A binder for this site on the histidine triad (HIT) protein from Sporomusaceae has to meet two kinds of surface at once. One is a β-strand whose backbone offers hydrogen bonds; the other is an adjoining helical face, where nonpolar side chains lie among charged ones. All structures and outcomes described here are computed, and none has been measured experimentally.

Target sequence: MDTICITCRIINKEVIPPGGIIYKNNFVILHHCLDINIGGYFILSPVRHVEGLEQLEPEELSQIANLSKAIIEVLIKEKDIDRVYILSLGEETSHFHFHLFPRYKWMLDFPSEDICTNNKIDGGKLFSFIRNKYKVDKQELFDNRLLKILNSVREWADL

Starting design, a 78-residue minibinder: REVIIEEDGVTTRVVEEDGIVTITVSDDHGNLVKLEYRRSGDDGDFDDDDLFDPTVRFIIRFLLALARLQEDAFRARQ

In silico complex, binder last:
């Protein structure tokens, strides 16, 4: 377990993400993004410190896929969310992880120069724009939408 | 530096800047998959052969398949 890895520090309860650890078993951990003020923006990681998708064991891959499907199903029940983006961003930490990023319908209302390429929605551009605009200091992120989504995910996990 | 490849309804955009390679894959369902990694800086140049690295291609295909799980959820929403 790497003492400078943010995911390992969350597992050791040295860093507390908004709403705490939402779900954890022997294979996977789920928590909210730490520093982007977008409710429902989840991070999904193996508990074991691995640095690439190719290093995952079959059961870890299965758990990641099953949990991702469950999270997506919860997120798109929110009428304001019309797509979930799945990203692996390796620059900030070496611990392998997925970003489950909810694309809210209001995000599509920004000027074309911020979110489009060739008059079409450019998901990568939108993702980067939203992250930059809604970046906050690593402080507590709570609102009613987040609590509703967290409760739905926790109810799924009790099954 | 930027390379764009369109194939079978899938658009792959690769950007290299300051030693960071960003691969963005989108499809005609509105899914987005993104992979970002730092190249070792021995030559710094990106070429088309980097796009066909078997490990990178496997990761991209797995992530896109994972993103496509939400299509079942959208159908159930209707």
């Amino acid at each position: 377990m790497d003492t400078i890895c943010i995911t390992c520090r969350i597992i050791n309860k040295e860093v507390i993400p908004p709403g705490g650890i939402i779900y954890k078993n022997n294979f996977v951990i789920l928590h909210h993004c730490l520093d982007i003020n977008i409710g429902g923006y989840f991070i999904l990681s193996p508990v074991r410190h691995v640095e690439g998708l190719e290093q995952l064991e079959p059961e870890e891959l299965s758990q990641i896929a099953n949990l991702s499907k469950a999270i997506i199903e919860v997120l798109i029940k929110e009428k304001d969310i019309d797509r979930v983006y799945i990203l692996s961003l390796g620059e900030e930490t070496s611990h392998f992880h997925f970003h489950l990023f909810p694309r809210y319908k209001w995000m599509l209302d920004f000027p074309s120069e911020d979110i489009c390429t060739n008059n079409k929605i450019d998901g990568g551009k939108l993702f980067s724009f939203i992250r930059n605009k809604y970046k906050v200091d690593k402080q507590e992120l709570f609102d009613n939408r987040l609590l509703k989504i967290l409760n739905s995910v926790r109810e799924w996990a009790d099954l | 530096r930027e390379v764009i490849i369109e194939e079978d309804g899938v658009t792959t955009r690769v950007v290299e800047e300051d030693g960071i390679v960003t691969i963005t894959v989108s499809d005609d369902h509105g899914n987005l998959v993104k992979l970002e990694y730092r190249r070792s800086g021995d030559d710094g140049d990106f070429d088309d052969d980097d796009l066909f690295d078997p490990t990178v291609r496997f990761i991209i295909r797995f992530l896109l398949a994972l993103a496509r799980l939400q299509e079942d959820a959208f159908r159930a929403r209707q």

Initially, the binder's fourth strand pairs through L32, K34 and E36 with the target's I86, S88 and G90. Its second helix lays I59, F62, L63 and L66 against a patch that includes the target's L53, L61 and F98. Replacements always refer to the binder.

## Variant 1

With K34L/E36R/R77K in place, predicted binding is much stronger than for the starting design. Binder L34 keeps the lysine's contacts with target L87 and S88 and adds a backbone hydrogen bond to I86. Binder R36 preserves the strand pairing and forms a salt bridge with target E91, where glutamate offered a like charge. K77 no longer sits near target K105, as the arginine did, though it loses a hydrogen bond to target I81. Better charge matching and strand pairing plausibly contribute, but their shares cannot be separated. All three replacements are carried forward.

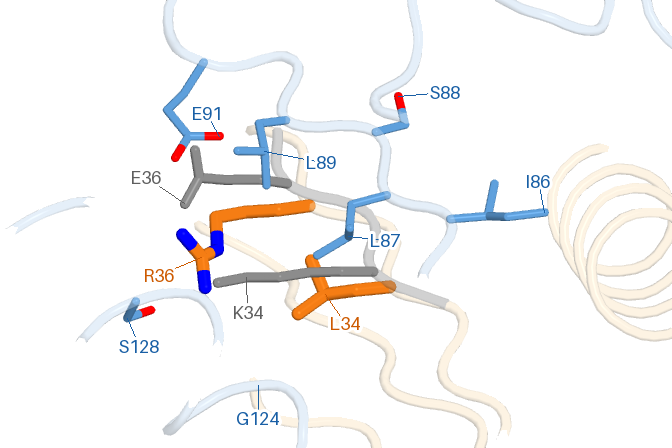
K34L/E36R beside target I86 to L89 and E91, with old side chains gray, new ones orange and target residues blue. Here and below, any dashes link polar atoms that lie close in one sampled model; the description keeps to bonds found in a majority of the models.

## Variant 2

Predicted affinity after L34Y/L35Q/F62M/L69Y is greatly reduced relative to the best design so far. Previously, binder L34 lay against target L87, L35 grazed S88, and F62 and L69 met target I64 and K69. The variant cannot be placed reliably, so its contacts are unknown.

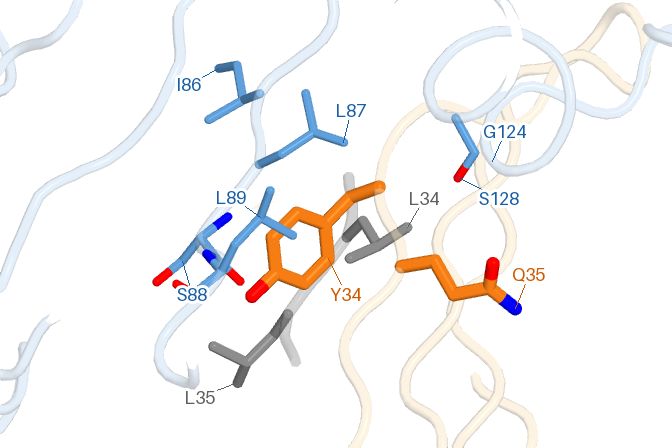
L34Y/L35Q overlaid on the earlier pose, near target I86 to L89.

## Variant 3

L34F/A67L/E71D/A73Y puts the design in a far lower class of predicted affinity, and its position is uncertain. Binder A67 and A73 faced target I86 and I76, where larger side chains may not fit. The shorter D71 might also miss the salt bridge that E71 made with target R83.

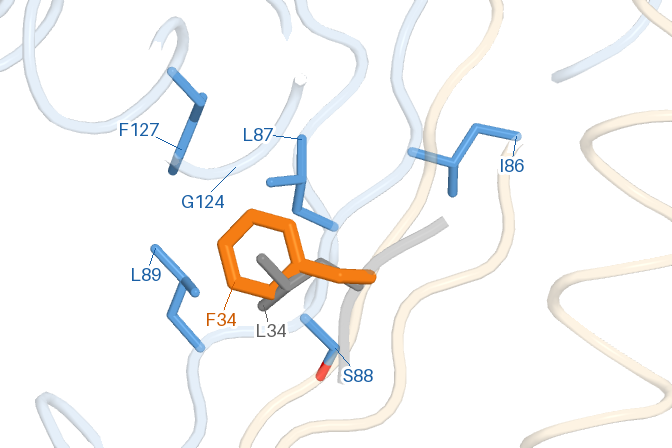
L34F overlaid on the earlier pose, near target L87 and F127.

## Variant 4

L35D/T55N/L63F/A67S sharply weakens predicted affinity and yields no dependable complex. Binder L35, T55 and L63 only brushed the target, while A67 rested against target I86. Adding charge or polarity near that nonpolar surface could be costly, but no single cause is identifiable.

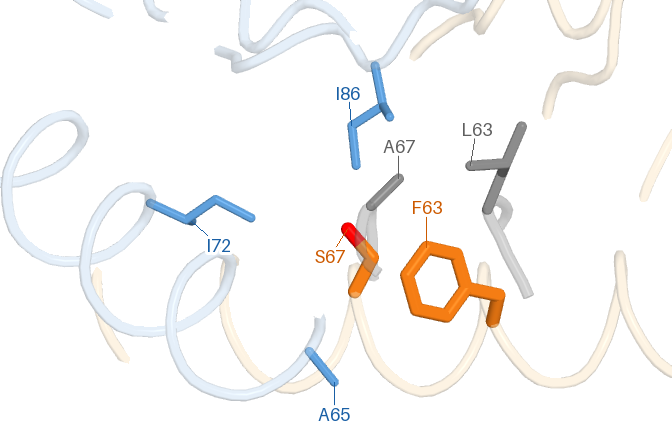
L63F/A67S overlaid on the earlier pose, near target A65, I72 and I86.

## Variant 5

With L34E/R36L/I59T/F74N, modelled binding is far weaker, and the arrangement is unresolved. The variant removes the charge that paired with target E91. It also puts polar groups where binder L34, I59 and F74 covered target L87, L53 and I76, respectively, probably sacrificing nonpolar burial.

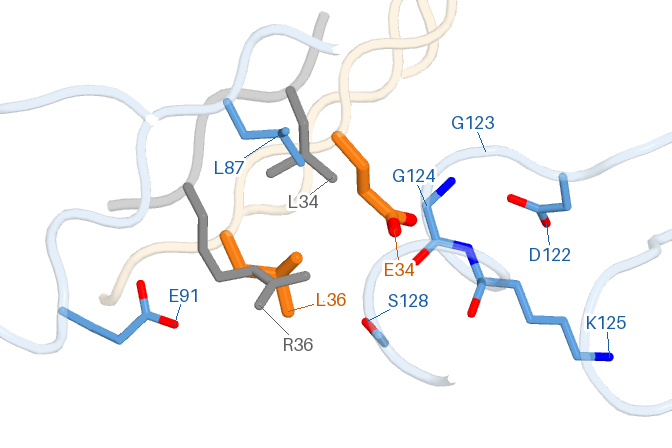
R36L/L34E overlaid on the earlier pose, near target L87 and E91.

## Variant 6

Expected affinity after L32R alone drops steeply. Binder L32 nestled against target Y85 and G123 while its backbone bonded to I86; the arginine holds no lasting contact. Binder H29 also loses its hydrogen bond to target R83, and new helix contacts with target S68 and E73 do not compensate. A long, charged side chain seems poorly suited to this spot.

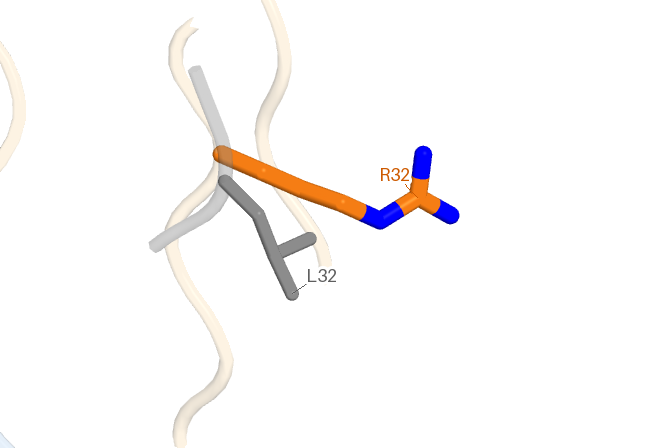
L32R with the old binder overlaid on the new pose, and no target residue near enough to draw.

## Variant 7

D43E/L63M/L69I/F74W moves the design into a higher class of predicted affinity. Binder L63 only skimmed target I86, whereas the flexible M63 reaches I86, L87 and F98. I69 keeps its contact with target K69 and adds E73. W74 stays against target I76 and R83, and its contact with D82 becomes a hydrogen bond to that residue's backbone, something a phenylalanine side chain cannot provide. Binder position 43 remains off the interface.

Elsewhere, binder F62 gains target F98 and A73 eases away from target I76. Fuller coverage of the nonpolar patch may explain the gain, though no replacement is tested alone. All four are retained.

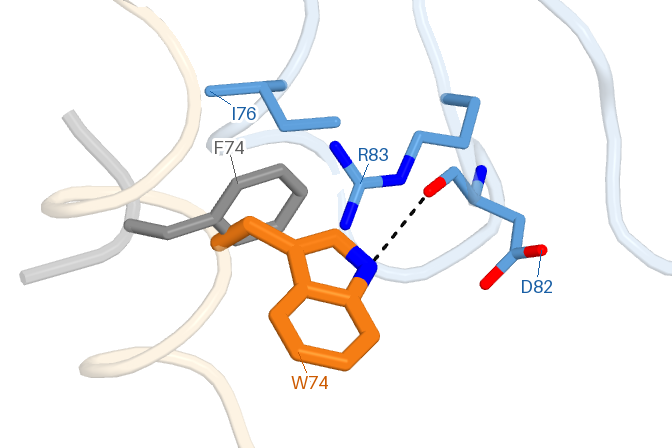
F74W beside target I76, D82 and R83.

## Variant 8

L32T/L35Q/A67L/A73W greatly lowers predicted affinity compared with the new best design so far, leaving no trustworthy placement. Threonine may fit target Y85 less well than binder L32 did, while the enlarged residues at 67 and 73 could crowd target I86 and I76.

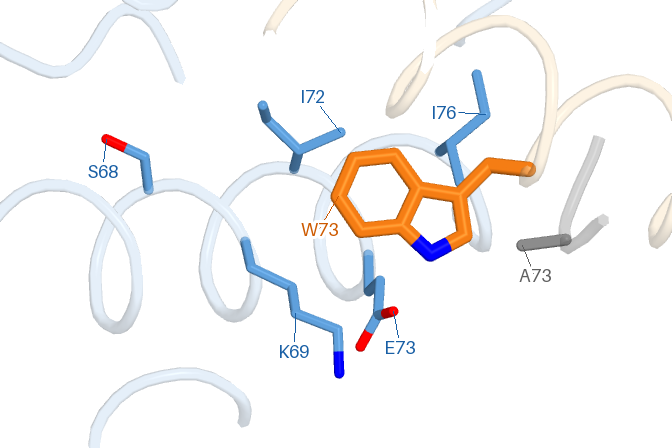
A73W overlaid on the earlier pose, near target I72, E73 and I76.

## Variant 9

With L34N/I59G/Q70N/W74V, computed binding is much weaker and the complex is ill defined. Every replacement shortens a contacting side chain or makes it polar. Coverage of target L87, L53 and I76 probably suffers, and binder N70 may be too short to reproduce the glutamine's hydrogen bond to the backbone of target V84.

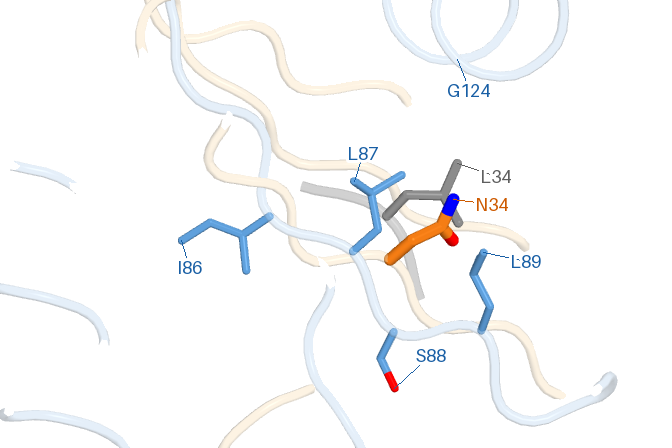
L34N overlaid on the earlier pose, near target I86 to L89.

## Variant 10

Predicted affinity after L34M/L35M/F62Y/M63F falls a long way, and the binder shifts. Binder M34 preserves the leucine's contacts, and M35 gains target L53. However, Y62 hydrogen-bonds to the backbone of target A65 and abandons L53, L61 and F98, while F63 loses target L87. Binder R36 also loses its backbone bond to target G90, and T55 and F58 part from target E54 and L53.

One reading is that the tyrosine's hydroxyl draws the ring out of its nonpolar setting, but the accompanying replacements leave this unproven.

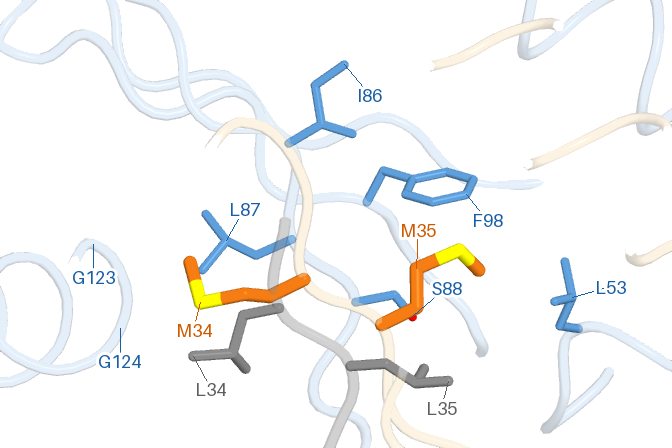
L34M/L35M beside target L53, L87, S88 and F98.

## Variant 11

L32I falls into a much poorer class of predicted affinity, with no reliable binding geometry. Isoleucine matches leucine in size and nonpolar character but branches closer to the backbone. The fit against target Y85 and G123 therefore appears to depend on shape as well as hydrophobicity.

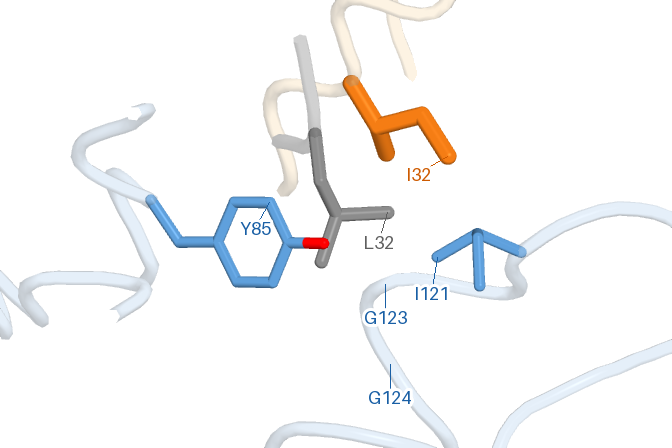
L32I beside target Y85, I121 and G123.

## Variant 12

L32K severely weakens predicted affinity, and the binder finds no well-defined position. Like arginine, lysine brings a charge to where leucine met target Y85 and G123, and presumably fails to reproduce its compact, branched shape.

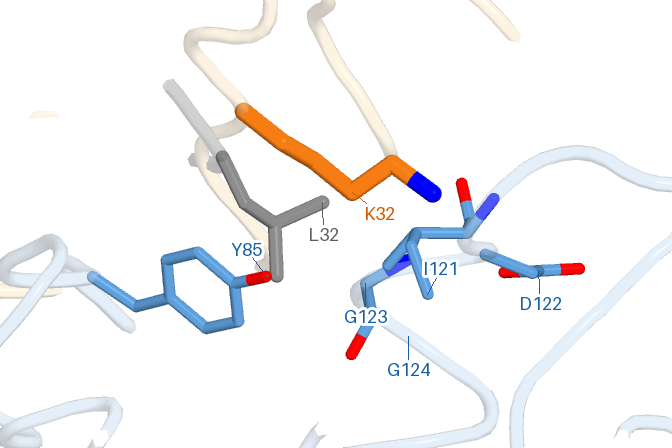
L32K overlaid on the earlier pose, near target Y85 and G123.

## Variant 13

With Q70K alone, binding is predicted to be far weaker, and no credible complex emerges. Binder Q70 touched target I76 and hydrogen-bonded to the backbone of V84. Lysine lacks the amide, which can both donate and accept hydrogen bonds, and would bring positive charge near target R83; either change could account for the loss.

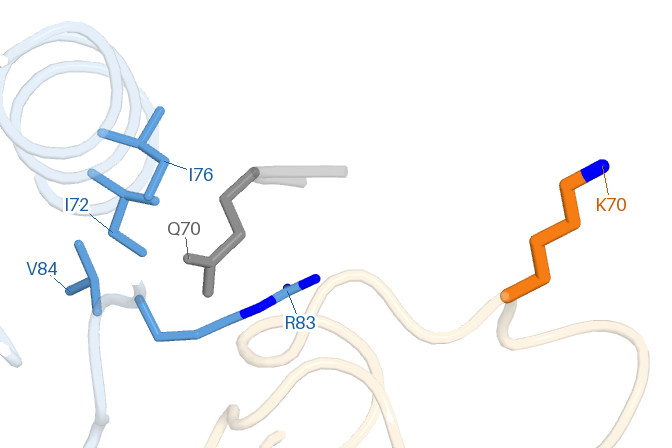
Q70K overlaid on the earlier pose, near target I76, R83 and V84.

## Variant 14

Modelled affinity after L34Y is greatly reduced, with the binder's placement in doubt. This isolates one replacement from variant 2 and shows that it is damaging on its own. Lysine, leucine and methionine all maintain strand pairing here, so a rigid ring may be too bulky beside target L87.

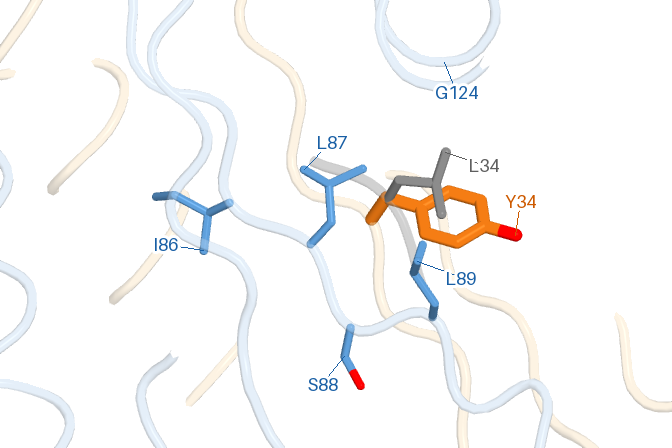
L34Y beside target I86 to L89 and G124.

## Variant 15

R1M raises the predicted affinity class. Neither residue makes a sustained target contact from this position in the binder's first strand. Elsewhere, binder V33 gains target I86 and L35 gains L53 and S88, while N31 loses its hydrogen bond to target R83 and M63 leaves I86 and L87. These changes do not clearly explain the improvement, which is presumably indirect. M1 is carried forward.

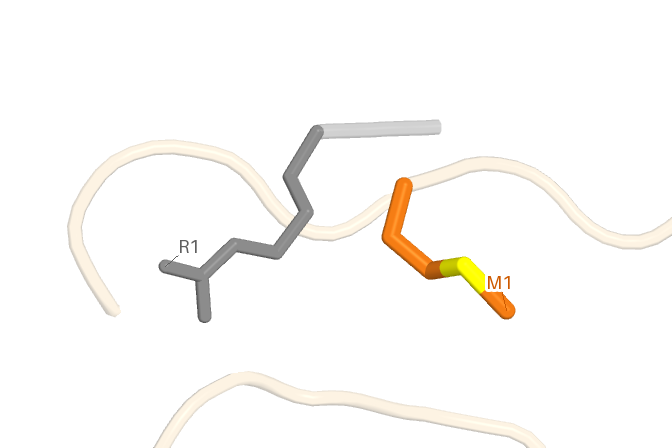
R1M with the old binder overlaid on the new pose, and no target residue within drawing range.

## Variant 16

H29Y/G44V/D53L strongly reduces expected affinity against the updated best design so far, and the pose is uncertain. Of these binder loop residues, only H29 had a steady contact, a backbone hydrogen bond to target R83. The contacts explain little; altered loop conformations are one possibility.

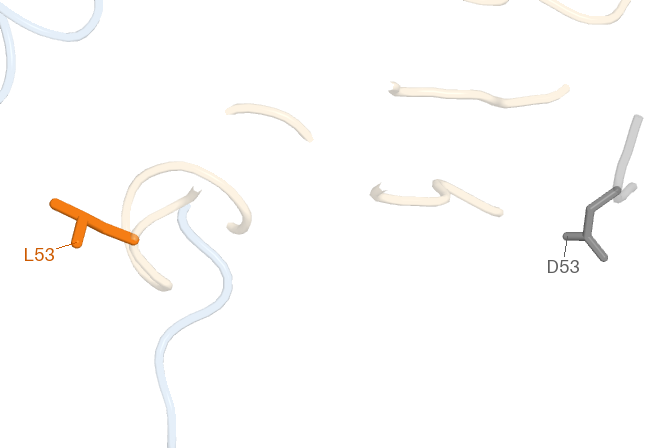
Binder D53L overlaid on the earlier pose, with no target residue close enough to show.

## Variant 17

With R36P, predicted binding is much weaker and cannot be assigned a dependable geometry. Binder R36 lay against target L89 and paired through its backbone with S88 and G90. Proline has no backbone NH to donate and distorts strands, so it probably breaks this pairing.

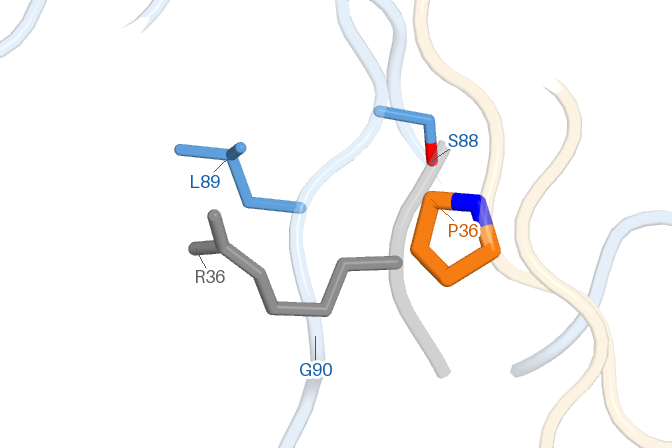
R36P beside target S88, L89 and G90.

## Variant 18

Computed affinity after N31Q/V33Y/F62G/A73E is far lower, and the docking is unresolved. Glycine removes the ring that spanned target L53, L61, I64, A65 and F98, and may destabilize the binder's helix. Binder Y33 could also crowd target I86, and binder E73 could repel the target's own E73, so the loss cannot be assigned to one replacement.

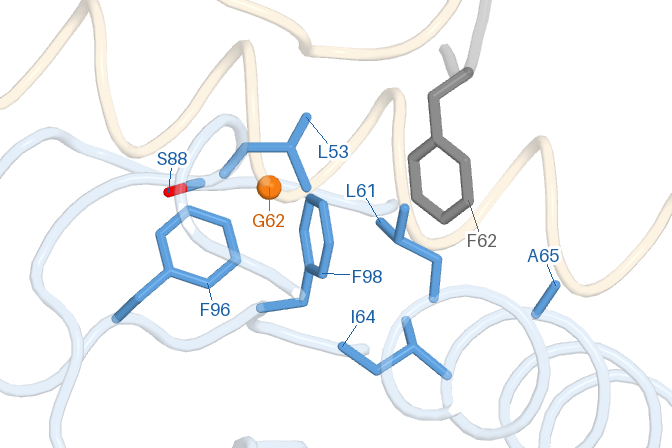
F62G overlaid on the earlier pose, near target L53, L61, I64, A65 and F98.

## The resulting design

The best design overall is variant 15, which combines R1M/K34L/E36R/D43E/L63M/L69I/F74W/R77K. Its modelled interface is confident, and its predicted binding is far stronger than that of the starting design.

Final sequence: MEVIIEEDGVTTRVVEEDGIVTITVSDDHGNLVLLRYRRSGDEGDFDDDDLFDPTVRFIIRFMLALARIQEDAWRAKQ

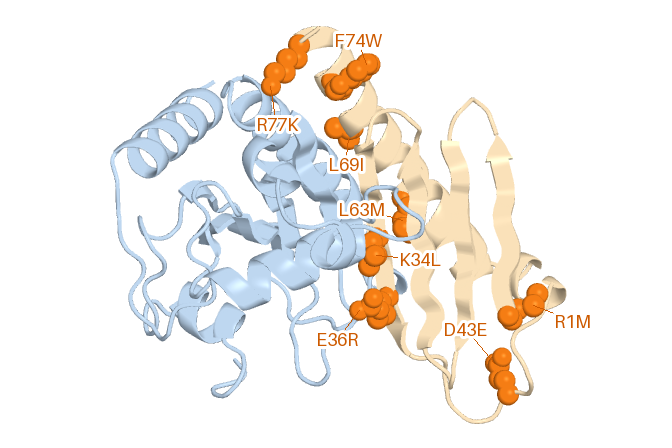
The final complex, with the target pale blue, the binder pale orange and side chains that differ from the start as orange spheres.

## What the target wants

The predictions favor a binder strand paired with target I86, S88 and G90 through positions 32, 34 and 36. Position 32 prefers leucine against target Y85 and G123, with even isoleucine disfavored. Position 34 suits a non-aromatic side chain such as leucine beside target L87. Position 36 needs an intact backbone NH; arginine serves, although its early salt bridge to target E91 is absent from the final model.

On the binder's helix, the predictions favor nonpolar F58, I59, F62 and L66 over the patch formed by target L53, L61, I86 and F98, and neutral Q70 bonded to the backbone of target V84. Binder W74 against target R83, and K77 bonded to the backbone of target I76, E78 and I81, complete the interface, though neither is tested alone.

The clearest things to avoid are charge or altered branching at binder position 32, tyrosine at 34, proline at 36 and lysine at 70. Replacing F62 or enlarging A67 and A73 is also associated with weaker predicted binding, but that evidence comes only from combined replacements.